Client: The target is UPF0303 protein SAMN04515647_3469, from bacteria.

Target sequence: MAKLTDLNDTDLLAELSAHEEDLRFETFSVADAHEVGRRLVALAEKRSLSIAIDITCGDHCLFHMALKGTSPDNAQWILRKRRVVNRFHHSSLFMGATCRLAGQSLEQKYMLPDNQFAAHGGAFPIRLKDGAVIGTVTVSGLPQIEDHALVVEVLQDYLKAS

Starting minibinder: SKKEKEEAREAKKRLLKILTEVLGSLKEVTLSRLDKLMKLSAEDAEEVIEFAEERKNPKKKMSAKEFFKELIKIEKFKELKDN

Modelled complex:
């Protein structure tokens, strides 16, 4: 499988759509959020990555951890990325790819301020089997496609094993 | 199946590519239409690809409005109309 960083935006968008269709939860409990969060932390520590992690459903933050080497700016990126998911029910990278393919920024296309919305990889929808998006898993600290890829990697392994 | 999901994914990559060639860009394709296109079966995606290939003209790009107006005349694709 080609790395996401090697894909042009059309190929990337198709991959992102497939992953959003595949990575869905039958249910999503507080325990699920803690385990996904724990796995993100473990993987980041193993690879010496400086990331901040957030798993939030609506107004309910279920997991938030800032690892060594991060700053308060990472938390602001998390907020901006997850607002895209909550608004559009697609990953923040999906929305970034659609904007690039259209030749317009998120602000130009949807009249949304870029200080509140970041169409950059790293926020991914917690989607139920029926299609409902109930929350987000967000990572900040790496180049955007790598932020996204880390979340997807953990979700793929978690849902495969579950 | 995993094989069926892979075939659908590959078909959708080719679909987005040919749409870009026919339209010049995806700027005028709404998010609603994009969502519906990405949910097509591999077989239906192949039909839209063939429809688009027949309309590819390197000298003159087709508007998204005109393209989808023609496409939705096909019964199985009426759901691709803009909401």
């Amino acid at each position: 499988m080609a790395k996401l960083t090697d894909l042009n935006d059309t190929d990337l968008l198709a991959e992102l759509s497939a992953h959003e269709e595949d990575l869905r939860f039958e249910t999503f409990s507080v325990a699920d959020a803690h385990e996904v969060g724990r796995r993100l932390v473990a993987l980041a520590e193993k690879r010496s990555l400086s990331i901040a992690i957030d798993i939030t459903c609506g107004d309910h933050c279920l997991f938030h951890m800032a690892l060594k080497g991060t700053s308060p700016d990472n938390a602001q990126w998390i907020l901006r990325k997850r607002r895209v998911v909550n608004r559009f029910h697609h990953s923040s990278l999906f929305m970034g790819a659609t904007c690039r393919l259209a030749g317009q920024s998120l602000e130009q296309k949807y009249m949304l301020p870029d200080n509140q919305f970041a169409a950059h990889g790293g926020a991914f929808p917690i989607r139920l089997k029926d299609g409902a998006v109930i929350g987000t898993v967000t990572v900040s600290g790496l180049p955007q496609i790598e932020d996204h890829a880390l979340v997807v990697e953990v979700l793929q392994d978690y849902l495969k094993a579950s | 199946s995993k094989k069926e999901k892979e075939e659908a994914r590959e078909a959708k990559k080719r679909l987005l590519k040919i749409l870009t060639e026919v339209l010049g860009s995806l700027k005028e394709v709404t998010l609603s239409r994009l969502d519906k296109l990405m949910k097509l079966s591999a077989e239906d995606a192949e039909e839209v690809i063939e429809f688009a290939e027949e309309r590819k003209n390197p000298k003159k790009k087709m508007s998204a409005k005109e393209f989808f107006k023609e496409l939705i005349k096909i019964e199985k694709f009426k759901e691709l109309k803009d909401n």

Consultant: All structures and outcomes here are predicted rather than measured, so real binding may differ.

Client: If the M38P variant were built, would it bind better than the starting design?

Consultant: Probably not; it is predicted to fall far short, and is dropped. M38, in the binder's second helix, rests against target S17, and with proline no reliable binding arrangement emerges. Proline lacks a backbone NH and probably disrupts the helix.

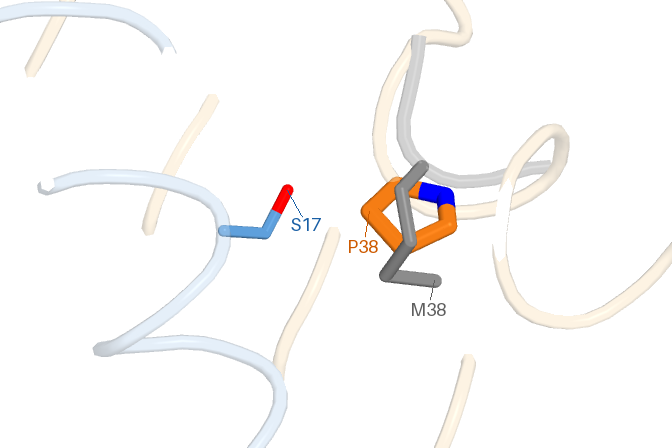
M38P beside target S17, with the old side chain gray, the new one orange and target residues blue. These views use one predicted model apiece and draw its polar contacts as dashes; the discussion ignores those that don't recur across predictions.

Client: Is the A45M variant a poorer binder than the starting design?

Consultant: No, it is predicted to be better, and becomes the running best. Neither side chain at this third-helix position steadily touches the target, so the effect seems indirect. Binder R9 replaces K5 in a salt bridge to target D22, and binder K12 gains contacts with target A14 and S17, while binder L34 leaves target L13 and T98.

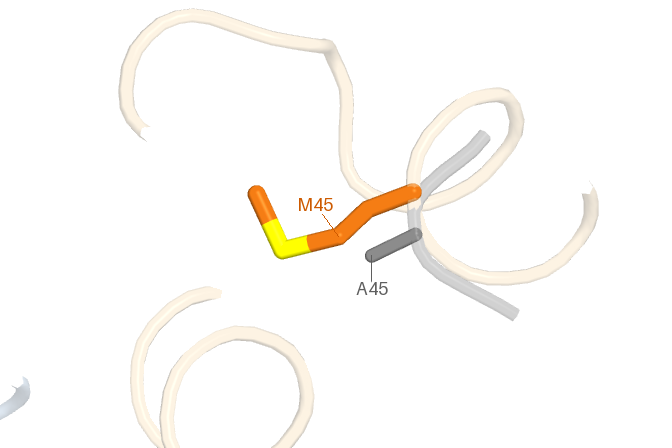
A45M, with no target residue close enough to draw.

Client: Is binding worse or better with L16Y, T20I and S25L?

Consultant: Far worse in the prediction, so all three are dropped. Binder Y16 adds a hydrogen bond to target S17, while binder I20 and L25 meet target L101 and A102, respectively. However, binder K12 loses its hydrogen bond to that serine, and M38 its packing there. The added bulk in the first helix and following loop may displace useful contacts, but no single substitution can be blamed.

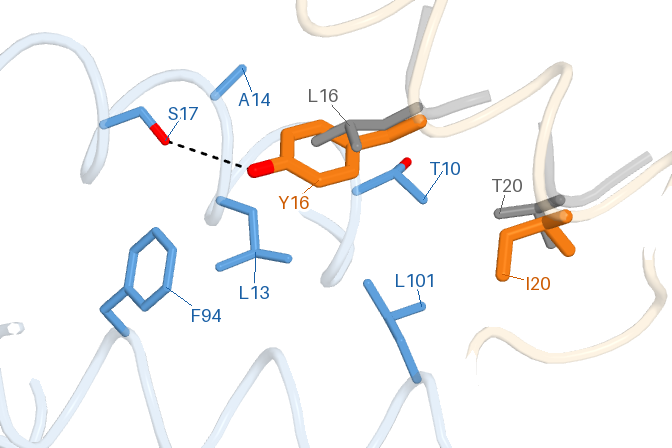
L16Y and T20I near target T10, L13, A14, S17, F94 and L101.

Client: Are A8V and L16M together likely to hurt the interaction?

Consultant: No, they are expected to help, and both carry forward. In the first helix, position 8 has no lasting target contact either way, while position 16 keeps target T10 but gives up L13 and A14. Binder M38 now reaches target L13, and binder L26 forms a backbone hydrogen bond with target L101. Which substitution helps is unresolved.

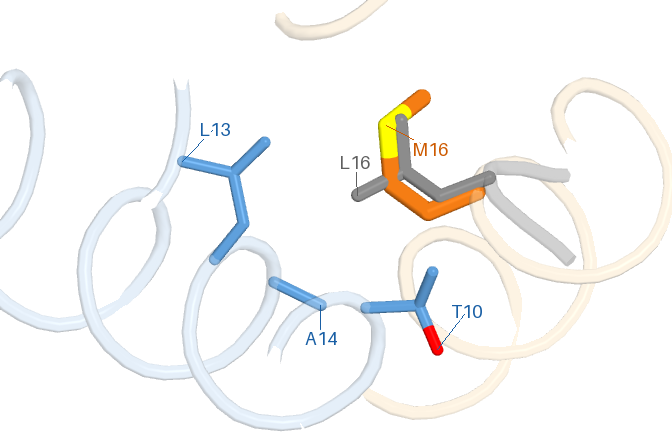
L16M beside target T10, L13 and A14.

Client: Would an E54K variant beat the running best?

Consultant: Probably not; their predicted binding is about even, so E54 stays. Neither residue at this third-helix site holds a target contact, which may be why reversing the charge matters little.

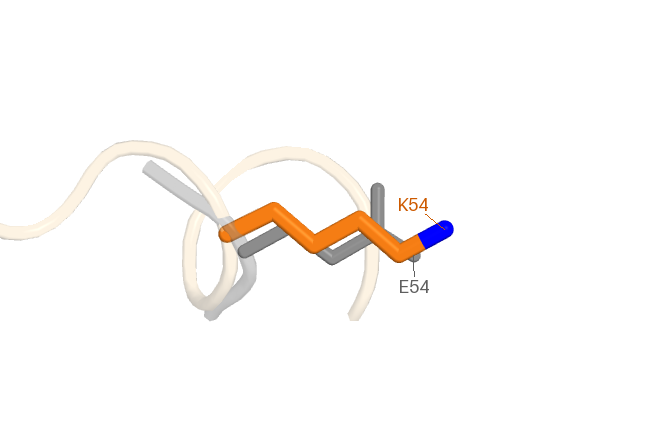
E54K, with no target residue near enough to show.

Client: Is the R9E variant a poorer binder than the running best?

Consultant: Yes, far poorer as modelled. Binder R9, in the first helix, lies against target E15 and A18 and forms a salt bridge with E15. With glutamate, the binder has no dependable placement, plausibly because target E15 and nearby D22 repel it. R9 stays.

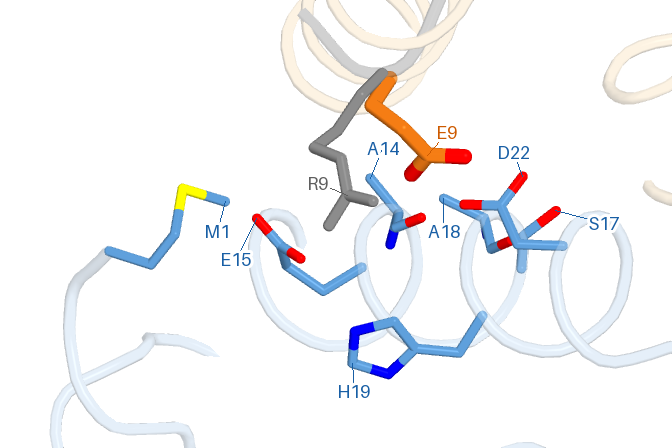
R9E laid onto the earlier design's pose, near target E15, A18 and D22.

Client: Is binding worse or better with S25W?

Consultant: Much worse by prediction, so serine stays. Binder S25 sits in a loop, grazing target L101 and A102, and tryptophan only brushes L101. Binder L26 and K27 lose their backbone hydrogen bonds to target L101 and K109, suggesting that the large ring unsettles the loop.

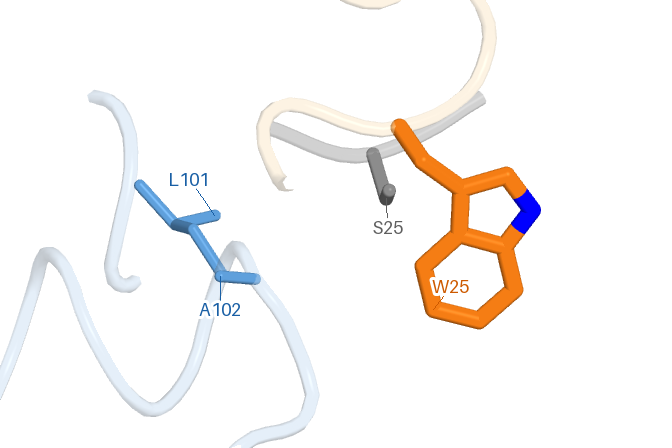
S25W beside target L101 and A102.

Client: Could you say whether K12R is likely to hurt the interaction?

Consultant: Yes, it is expected to, and is not kept. From the first helix, binder K12 touches target A14, hydrogen-bonds to S17 and forms a salt bridge with E21. Arginine retains only the A14 contact. The charge is the same, so its longer, broader shape probably fits less well.

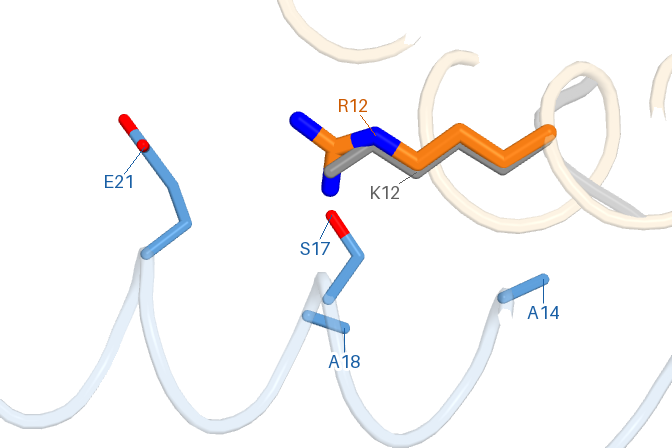
K12R among target A14, S17, A18 and E21.

Client: Assuming the M38K variant were built, would it outdo the running best?

Consultant: Probably not; computed binding falls far short, and methionine stays. Binder M38 nestles against target L13 and S17, whereas lysine leaves no trustworthy model of the complex. Lysine suits helices, so the likelier cost is placing a charge against a partly hydrophobic surface.

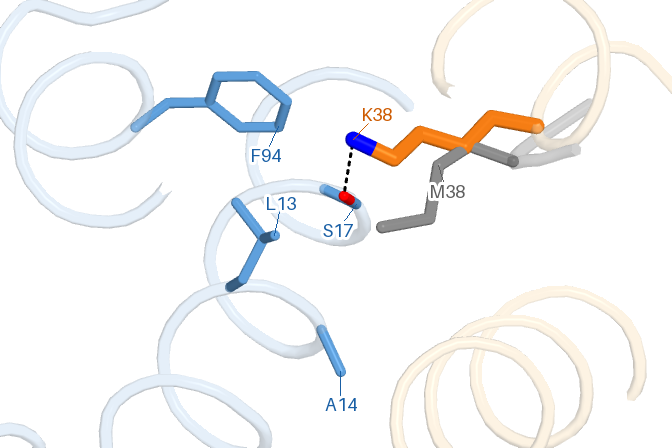
M38K near target L13, A14, S17 and F94.

Client: Is the D35P variant a poorer binder?

Consultant: Yes, it is predicted to be much poorer, and is dropped. Binder D35 hydrogen-bonds to target H90; proline instead meets target F94 and T98. The binder shifts, and its K13 loses the salt bridge to target E15. Both the missing hydrogen bond and strain in the second helix may contribute.

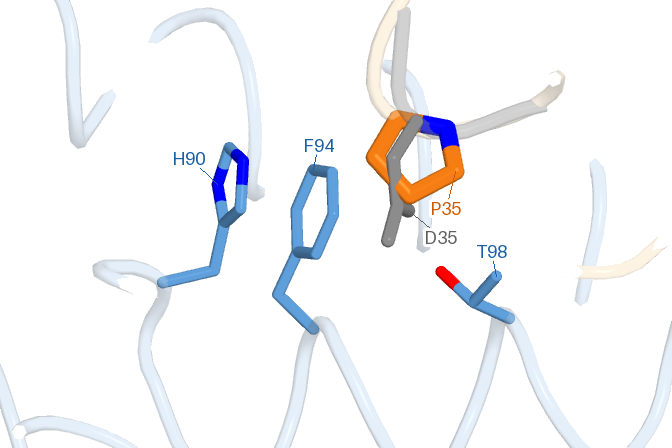
D35P with target H90, F94 and T98, the old binder laid onto the new pose.

Client: Does T20V make binding worse or better?

Consultant: Better, the prediction says, and it joins the running best. Binder T20, in the first helix, only skims target T10, while valine settles against it. Exchanging a hydroxyl for a methyl preserves the branched shape and probably improves nonpolar packing.

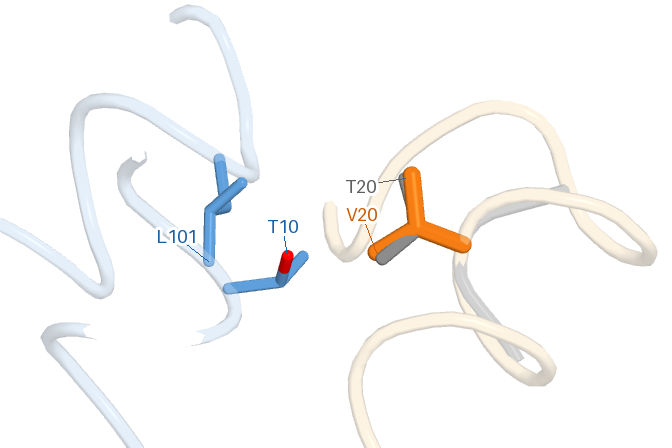
T20V with target T10 and L101.

Client: Is K13V likely to harm the interaction?

Consultant: Yes, a large loss is predicted, so it is not adopted. Binder K13, in the first helix, touches target D11 and A14 and pairs with E15. Valine keeps only D11. New salt bridges form elsewhere, but apparently cannot compensate for a short, nonpolar side chain facing two acids.

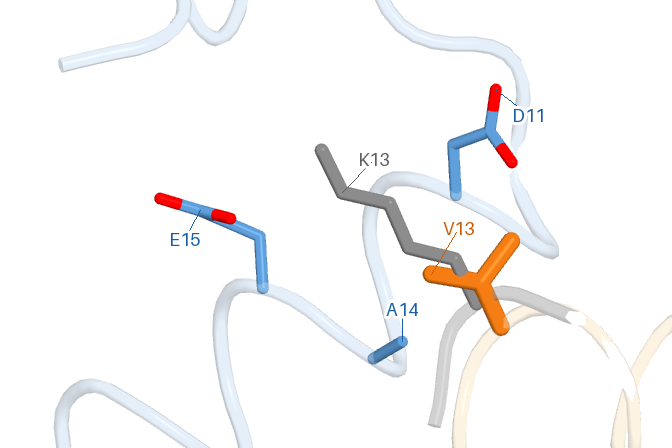
K13V beside target D11, A14 and E15.

Client: Would a variant with K13R and M38F beat the running best?

Consultant: Probably not; they are modelled as about even, so neither substitution is kept. Binder R13 preserves the salt bridge to target E15 but loses D11. Binder F38 keeps target L13 and S17 and adds A14 and F94. The effects might cancel, or both might be small.

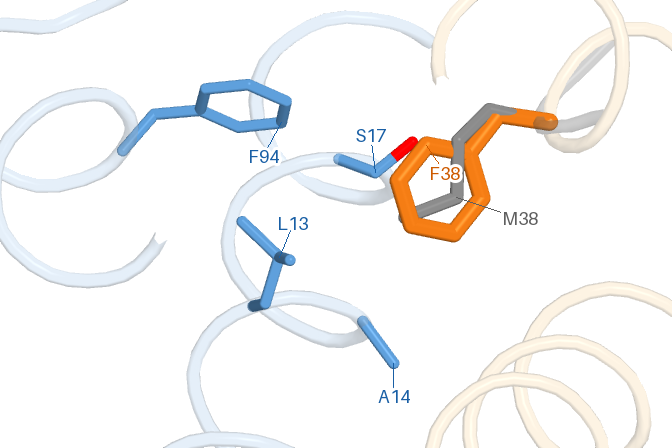
M38F among target L13, A14, S17 and F94.

Client: Is a variant with K13H, M16L and E79I a poorer binder?

Consultant: No, it is predicted to bind better, and all three carry forward. Binder H13 trades the salt bridge for hydrogen bonds to both target D11 and E15. The restored binder L16 contacts target L13 and A14 instead of T10. Position 79, in the fifth helix, makes no stable target contact before or after. The first-helix contacts offer a plausible explanation, though no substitution is isolated.

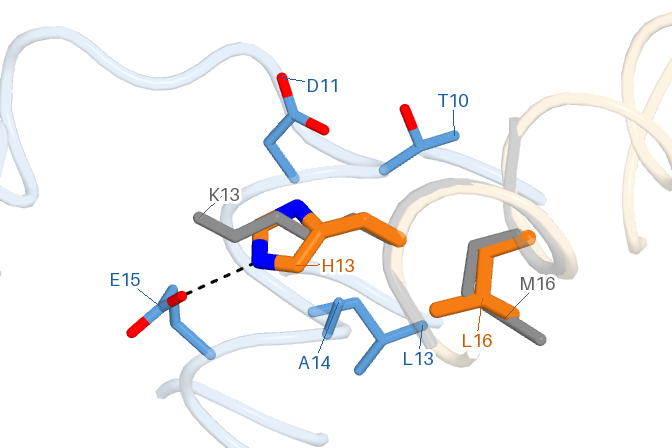
K13H and M16L with target T10, D11, L13, A14 and E15.

Client: Is binding worse or better with R9Q, S25P and L31A?

Consultant: Far worse as modelled, and none is kept. In the running best, binder R9 pairs with target E15, binder S25 grazes target L101 and A102, and binder L31 lies against target F88, H90 and M95. The variant finds no convincing placement. The lost charge, a stiffer loop and reduced hydrophobic packing could each contribute.

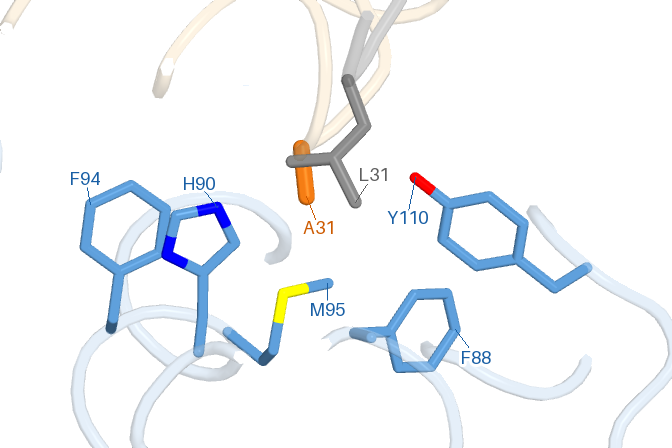
L31A near target F88, H90, F94, M95 and Y110.

Client: Is L31V likely to hurt the interaction?

Consultant: Yes, computed binding is worse, so leucine stays. Binder L31, in the second helix, fits against target F88, H90 and M95. Valine keeps M95 and gains packing and a backbone hydrogen bond with target Y110, but seems too short to reach F88 and H90.

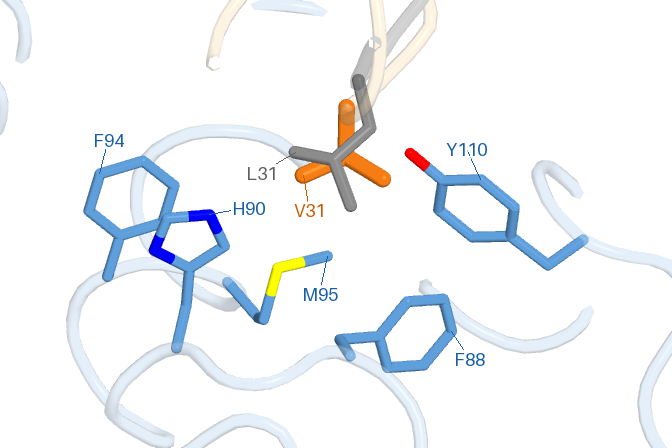
L31V among target F88, H90, F94, M95 and Y110.

Client: Which design is best overall?

Consultant: The one carrying A8V, K13H, T20V, A45M and E79I, which is predicted to bind far better than the start, with a confidently modelled interface.

Final minibinder: SKKEKEEVREAKHRLLKILVEVLGSLKEVTLSRLDKLMKLSAEDMEEVIEFAEERKNPKKKMSAKEFFKELIKIEKFKILKDN

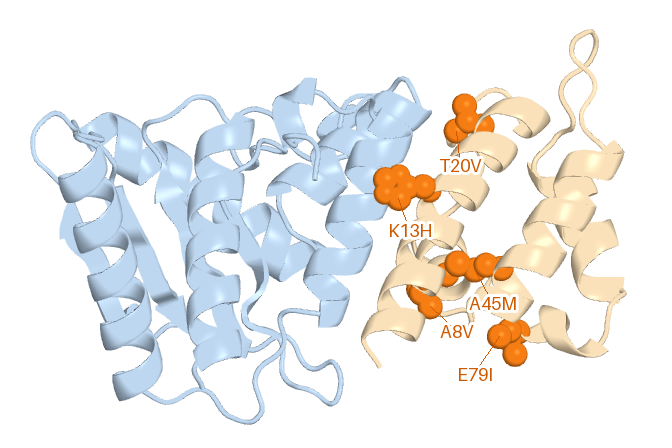
The whole final complex, with the target pale blue, the binder pale orange and side chains that differ from the start as orange spheres.

Client: What does this target want from a binder?

Consultant: The predictions favor a first helix with basic or hydrogen-bonding side chains facing the target's acids: arginine at 9 for target E15, lysine rather than arginine at 12 for target S17 and E21, and histidine or lysine at 13 for target D11 and E15.

They also favor nonpolar packing: binder L16 and V20 against target T10, L13 and A14, binder L31 and L34 against target F88, H90, F94 and M95, and methionine, or perhaps phenylalanine, at 38. Binder D35 supplies a hydrogen bond to target H90, and the loop at binder L26 and K27 makes backbone hydrogen bonds with target L101 and K109.

The predictions argue against an acid at binder position 9, a short nonpolar residue at 13, bulk at 25, a smaller side chain at 31, lysine at 38 and proline in the second helix.